Side-chain replacements in a minibinder against a Luteibacter chemotaxis protein

The binder covers a long, helical surface on a methyl-accepting chemotaxis protein from Luteibacter sp. This surface is largely hydrophobic, with polar and charged residues scattered along it. The binder has 76 residues and meets it with two helices, the loop between them and a short tail. No binding measurements inform this account, and every structure and outcome is computed.

Target sequence, possibly one domain of the protein: MVDAVIATMGAIQDGARDIADIVSLIDSIAFQTNILALNASIEAARSGVHGKGFAVVAQEVRMLSQRSADSARDIRTLIENTLDRVREGSERSGEAGDAMRTILGSVTTLLDRVSDVAQATNTQAGGIDSVRRAVAELA

Starting binder: HLSPEEEREARKAVKKAMLELVAEWKRRIRRKYRKHLRRAAGGGAPSPELDEKAKEFVEQALEALDVLQRLVEMMP

Predicted complex (target, then binder):
Amino acid sequence: MVDAVIATMGAIQDGARDIADIVSLIDSIAFQTNILALNASIEAARSGVHGKGFAVVAQEVRMLSQRSADSARDIRTLIENTLDRVREGSERSGEAGDAMRTILGSVTTLLDRVSDVAQATNTQAGGIDSVRRAVAELA
Amino acid sequence: HLSPEEEREARKAVKKAMLELVAEWKRRIRRKYRKHLRRAAGGGAPSPELDEKAKEFVEQALEALDVLQRLVEMMP
């Protein structure tokens, strides 16, 4: 039961790390995309083929790249929050498991002591009965 | 100072290299996202909110790269 919860939290942690890797890759590519769009614009201008359509598309690339940087920050915050929640859940599950083991240990000890008392009572009864019989035979 | 012929060949080579780079970037993003989808299908999605935002982020990145590809294709 507790082991299944821990395994599930490990898989969630791995999934969040996968998304973190994707965000890092896209963030790097977004930076390079801005540079490439600028270089493409310079090459178009140098070649004398330059129109409103090219400028509009170049600006769209730059705007999407800027939005990407903002989105990356927001996703990183969600990743950190997700990983913090997984860590807290793992700690609580571990604490519950430790408490359960302590309780079971105490119950086991109590059952052993009850068994010891039951055995001692039976031994005393048998010893008393033997004395009683011996006394009855002297008669 | 390059001849007109040398300039045309240089522009063509730069354009081809840029297109190949954009295609490689799209492949890298798709590959990493497919890896995540396979792991999430195995039962460990980190959260519905995070998965949805990651999907939207990947789609936006691929769209931006499609626009960049069109820009590069417009180069003379």
């Amino acid at each position: 039961m507790v082991d299944a919860v821990i395994a599930t939290m490990g898989a969630i942690q791995d999934g969040a790390r996968d998304i973190a890797d994707i965000v890092s890759l896209i963030d790097s590519i977004a930076f390079q995309t801005n540079i490439l769009a600028l270089n493409a614009s310079i090459e178009a201008a140098r070649s004398g083929v330059h129109g409103k359509g090219f400028a509009v598309v170049a600006q769209e690339v730059r705007m999407l790249s800027q939005r990407s940087a903002d989105s990356a920050r927001d996703i990183r915050t969600l990743i950190e929050n997700t990983l913090d929640r997984v860590r807290e859940g793992s700690e609580r599950s571990g604490e519950a498991g430790d408490a359960m083991r302590t309780i079971l240990g105490s119950v086991t000890t109590l059952l052993d002591r009850v068994s010891d008392v039951a055995q001692a009572t039976n031994t005393q009864a048998g010893g008393i009965d033997s004395v009683r019989r011996a006394v009855a035979e002297l008669a | 100072h390059l001849s007109p012929e040398e300039e045309r060949e240089a522009r063509k080579a730069v354009k081809k290299a840029m297109l190949e780079l954009v295609a490689e970037w799209k492949r890298r993003i798709r590959r990493k996202y497919r890896k995540h989808l396979r792991r999430a299908a195995g039962g460990g999605a980190p959260s519905p909110e995070l998965d949805e935002k990651a999907k939207e982020f990947v789609e936006q990145a691929l769209e931006a790269l499609d626009v960049l590809q069109r820009l590069v294709e417009m180069m003379p």

Each candidate is built on the running best, initially the starting binder, and compared with it. Residues belong to the binder unless marked as the target's.

1. L71W replaces a second-helix leucine that lies against target A37, A40, F54, V57 and A58. Predicted binding goes down sharply, and the replacement is dropped. No reliable bound arrangement emerges. A site that encloses leucine this closely probably lacks room for an indole ring.

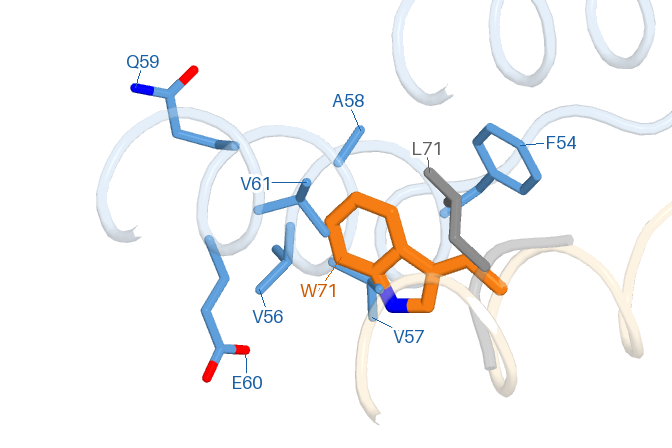
L71W overlaid on the earlier pose near target F54, V57 and A58, with the old side chain gray, the new one orange and target residues blue. Dashes in these pictures mark polar contacts in a single prediction; the text follows the consensus of the predictions, so the two can differ.

2. A61S and L68I alter the second helix, where A61 touches target I26 and L68 sits among target T33, L36, A37 and V61. Due to this pair, the modelled interaction is severely undermined, and neither is kept. The binder's placement becomes uncertain. Serine brings a hydroxyl to a nonpolar contact, and isoleucine branches closer to the backbone than leucine, so either could spoil the fit.

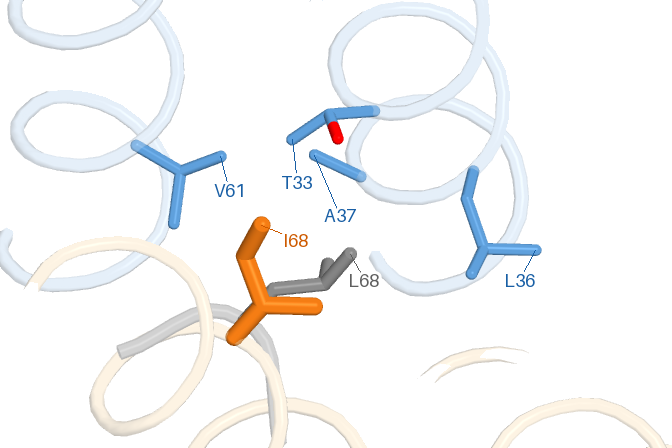
L68I overlaid on the earlier pose, with target T33, L36, A37 and V61.

3. R39N replaces a first-helix arginine that forms salt bridges with target D14 and D18, while L65W replaces a second-helix leucine touching target I29. Predicted affinity turns out far lower, and both are discarded. The complex cannot be modelled with confidence. Lost charge pairing and crowding by tryptophan are both plausible causes.

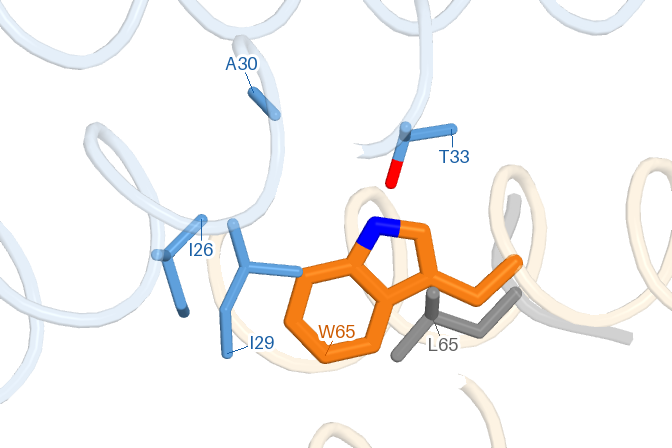
L65W overlaid on the earlier pose, with target I26, I29, A30 and T33.

4. H36N and P46V change a first-helix histidine resting on target G15, D18 and I19 and a loop proline resting on target G15, A16 and I19. Judged against the running best, this candidate's computed hold is much looser, so it is set aside. It has no dependable pose. Asparagine may cover this shallow patch less well, or the loop may need proline's rigidity.

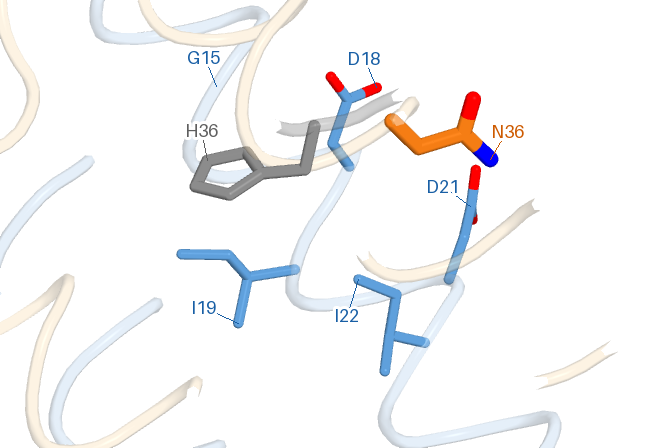
H36N overlaid on the earlier pose, with target G15, D18, I19 and I22.

5. Q60R and L68W fall in the second helix, where Q60 only grazes target S71 and L68 fills the site around target T33, L36, A37 and V61. Binding is predicted to fall steeply, and neither is retained. The model settles on no trustworthy arrangement. Both replacements of L68 accompany large losses, suggesting that leucine's shape matters, although neither is tested alone.

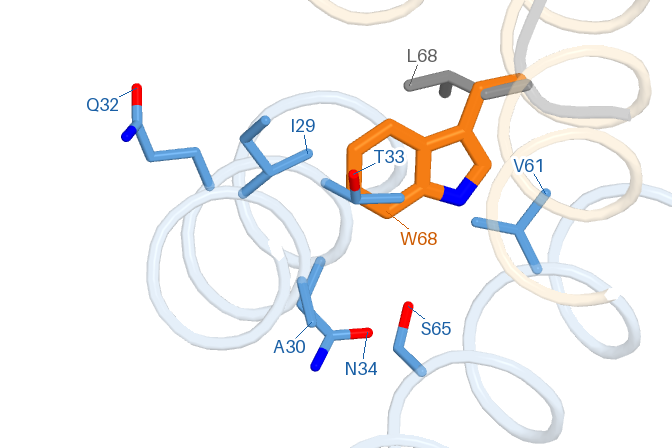
L68W overlaid on the earlier pose, with target I29, T33, V61 and S65.

6. A54L enlarges a second-helix alanine that touches target I19. Due to this replacement, the predicted interaction is reinforced, and the candidate becomes the running best. L54 reaches both I19 and I22 of the target, probably filling hydrophobic space that alanine leaves open. The gain comes even though Y33 loses its close contact with target I22 and R39 its salt bridge with target D14.

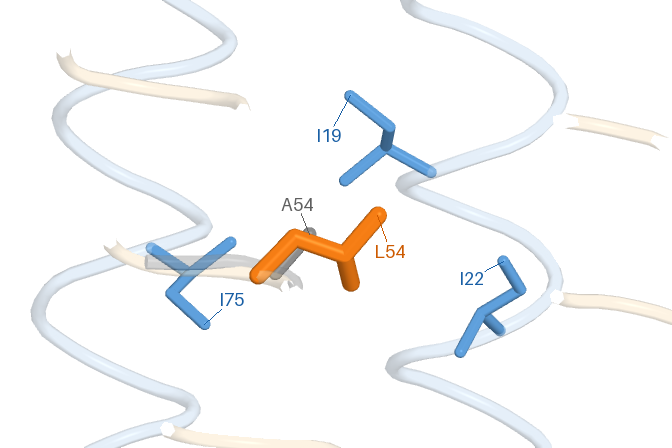
A54L with target I19, I22 and I75.

7. R39K and D51E both preserve charge. R39 lies along target D14 and D18, hydrogen-bonding to the backbone of the former and forming a salt bridge with the latter, while D51 in the second helix brushes target I19. Computed affinity turns out higher, and both carry forward. K39 retains only the salt bridge with target D18, and E51 remains marginal. The contacts do not explain the gain or show which replacement supplies it.

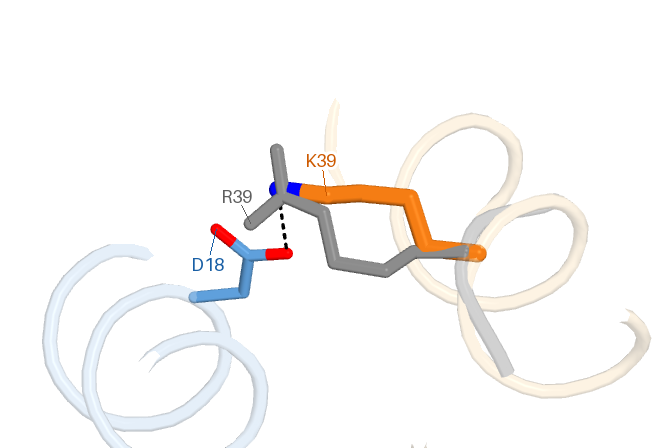
R39K with target D18, the old binder overlaid on the new pose.

8. F57Y adds a hydroxyl to a second-helix ring surrounded by target V23, I26, S68, S71, A72 and I75. Against the running best, the predicted hold is neither firmer nor looser, and F57 stays. Tyrosine touches the same residues, so the site appears to accept the hydroxyl without profiting from it.

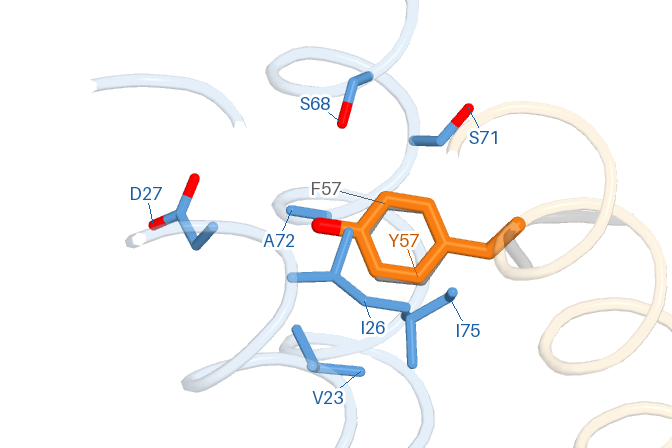
F57Y with target V23, I26, S68, S71, A72 and I75.

9. R11K and K39L lie toward opposite ends of the first helix. R11 lightly touches target E43 and S47, and K39 pairs with target D18. Modelled binding stays about where it is, and neither is adopted. K11 forms a salt bridge with target E43 and a hydrogen bond with target S47, while L39 trades charge pairing for simple contact with target D14 and D18. Opposing effects could be cancelling.

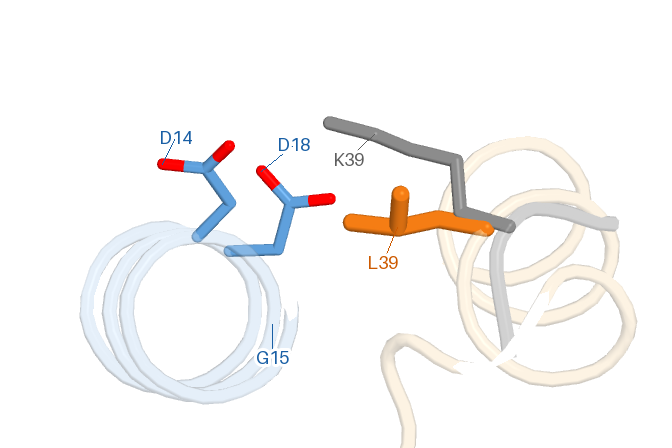
K39L with target D14, G15 and D18.

10. R11K now appears alone, replacing the arginine that skims target E43 and S47. Due to this change, the computed interaction is undermined, and R11 stays. K11 hydrogen-bonds to target S47 but lacks the salt bridge seen in candidate 9. Arginine's longer reach may suit this edge better. The comparison also hints that K39L offsets a cost of R11K, though by no clear mechanism.

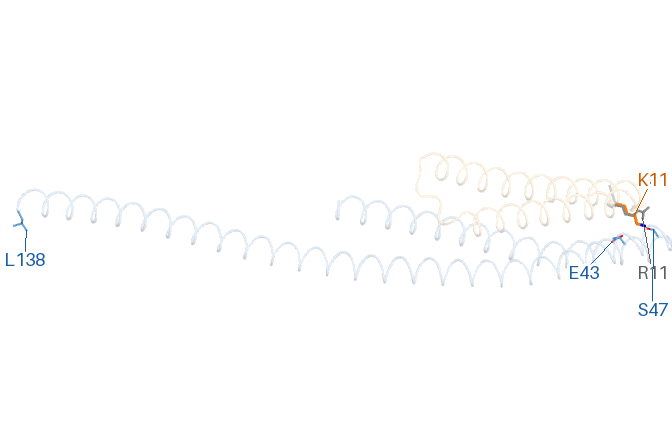
R11K with target E43, S47 and L138.

11. R11H changes the same arginine, and R28M replaces another in the first helix that rests against target L25. Predicted affinity turns out much lower, and both are dropped. H11 only grazes target E43, while M28 keeps the contact with target L25. Such small contact changes do not explain the loss, although removing positive charge near an acidic residue may contribute.

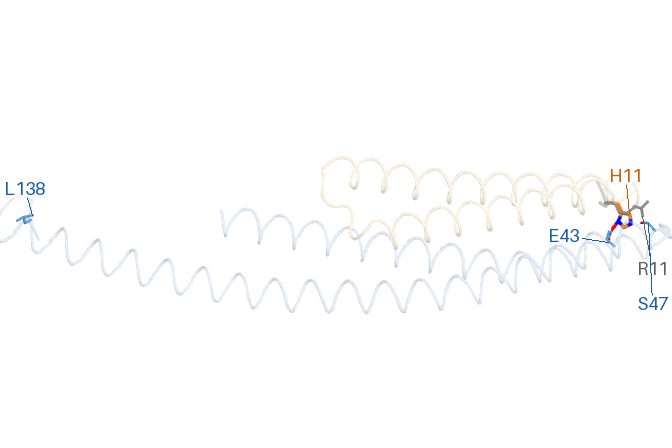
R11H with target E43, S47 and L138.

12. W25F shrinks a first-helix ring lying across target I29, Q32 and L36, and A64P replaces a second-helix alanine touching target L64. Judged against the running best, the expected hold is far looser, and neither is kept. No credible pose results. Proline probably disrupts the helix, but the smaller ring could also cover too little of the target.

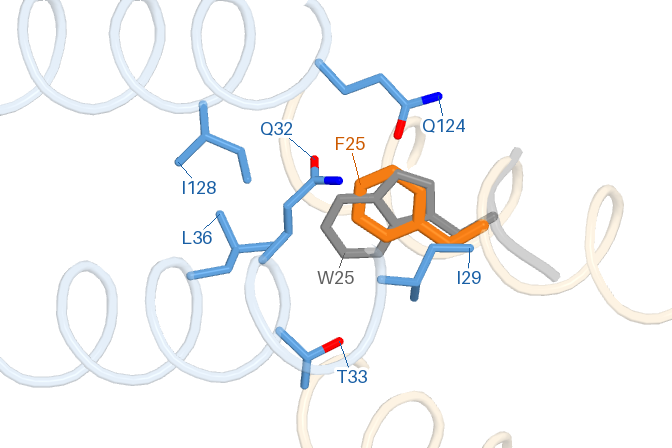
W25F overlaid on the earlier pose, with target I29, Q32, T33 and L36.

13. V14R replaces a first-helix valine with no steady target contact, and F57L replaces the ring among target V23, I26, S68, S71, A72 and I75. Predicted binding goes up, and both enter the running best. R14 forms a salt bridge with target E43, and L57 keeps the ring's contacts except with target S71. The new charge pair is a plausible reason, but the two effects are not separated.

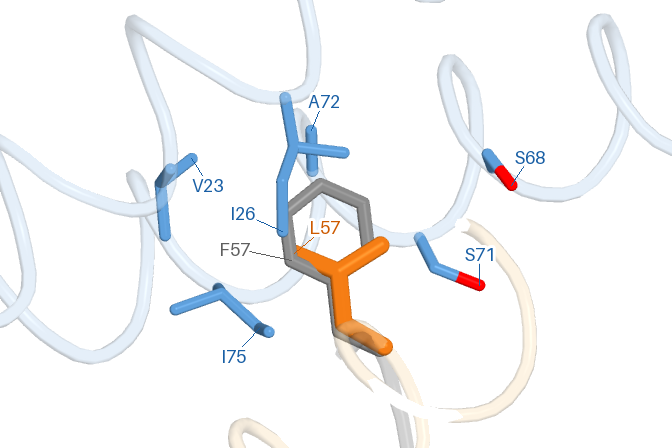
F57L with target V23, I26, S68, S71, A72 and I75.

14. Y33L and E51D shorten residues that only skim target I22 and I19, respectively. The modelled interaction is essentially undisturbed, and the running best stands. Both new side chains remain peripheral, which probably explains the tolerance. Elsewhere, H36 gains contact with target D18, P46 loses contact with target I19, and E63 no longer sits near the like charge of target E60.

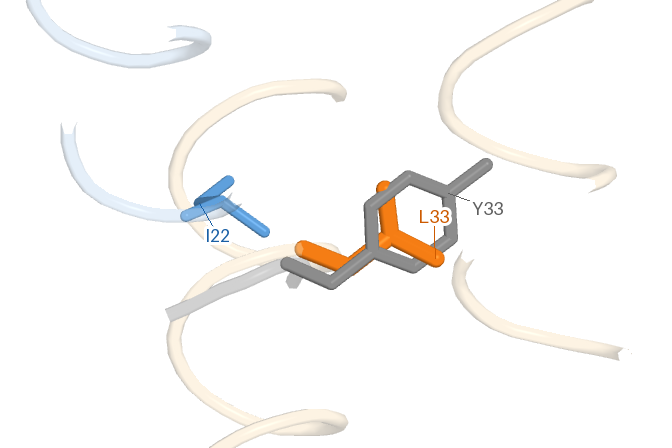
Y33L with target I22.

15. V58I lengthens a second-helix valine at the fringe of target I22 and I26. Computed affinity turns out about unchanged, and V58 stays. Isoleucine touches the same residues just as lightly, so its extra carbon apparently fills no useful space.

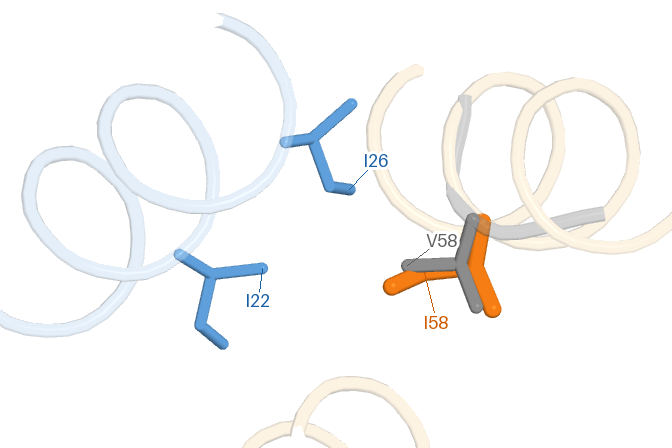
V58I with target I22 and I26.

16. G44W replaces a loop glycine in slight contact with target A11 and I12. Relative to the running best, the predicted hold is much the same, and G44 stays. W44 leans on target T8, and M18 gains contact with target N39. The ring may be too exposed at this edge to add much.

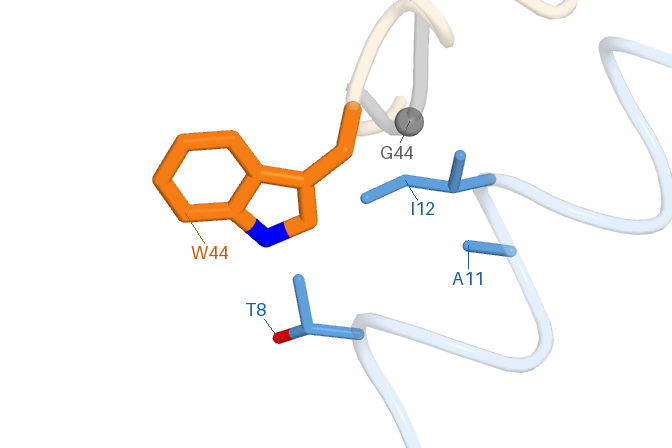
G44W with target T8, A11 and I12.

The overall best is candidate 13, which carries V14R, R39K, D51E, A54L and F57L. It has a confidently modelled interface and is predicted to bind far better than the starting binder.

Its sequence: HLSPEEEREARKARKKAMLELVAEWKRRIRRKYRKHLRKAAGGGAPSPELEEKLKELVEQALEALDVLQRLVEMMP

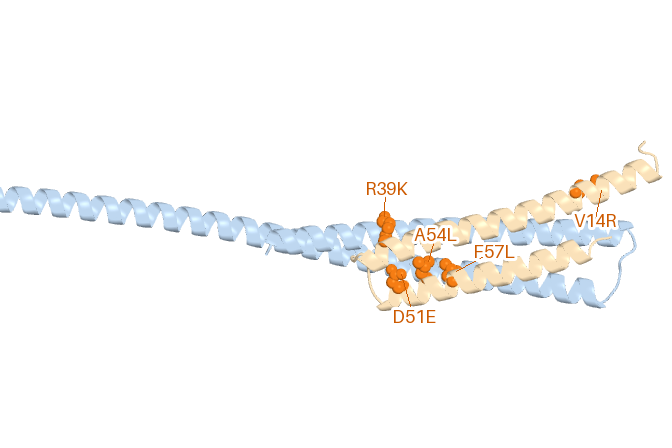
The whole final complex, with the target pale blue, the binder pale orange and side chains that differ from the start as orange spheres.

The predictions favor a closely fitted hydrophobic strip along the second helix. Position 54 does better with leucine than alanine against target I19 and I22. Position 57 accepts phenylalanine, tyrosine or leucine between target I26 and I75. Leucines at 65, 68 and 71 and alanines at 61 and 64 continue the strip toward target F54, flanked by W25, H36 and P46. These are best preserved, although only L71 is tested alone.

Around the strip, the favored design places arginines at 11 and 14 near target E43, keeps R28 against target L25, and sets lysine at 39 against target D18, though that charge may be dispensable. Changes tried at the fringe positions 33, 44 and 58 make little predicted difference. The predictions argue against tryptophan at 71 and lysine alone at 11 and, less directly, against tryptophan at 65 or 68, isoleucine at 68 and proline within the second helix.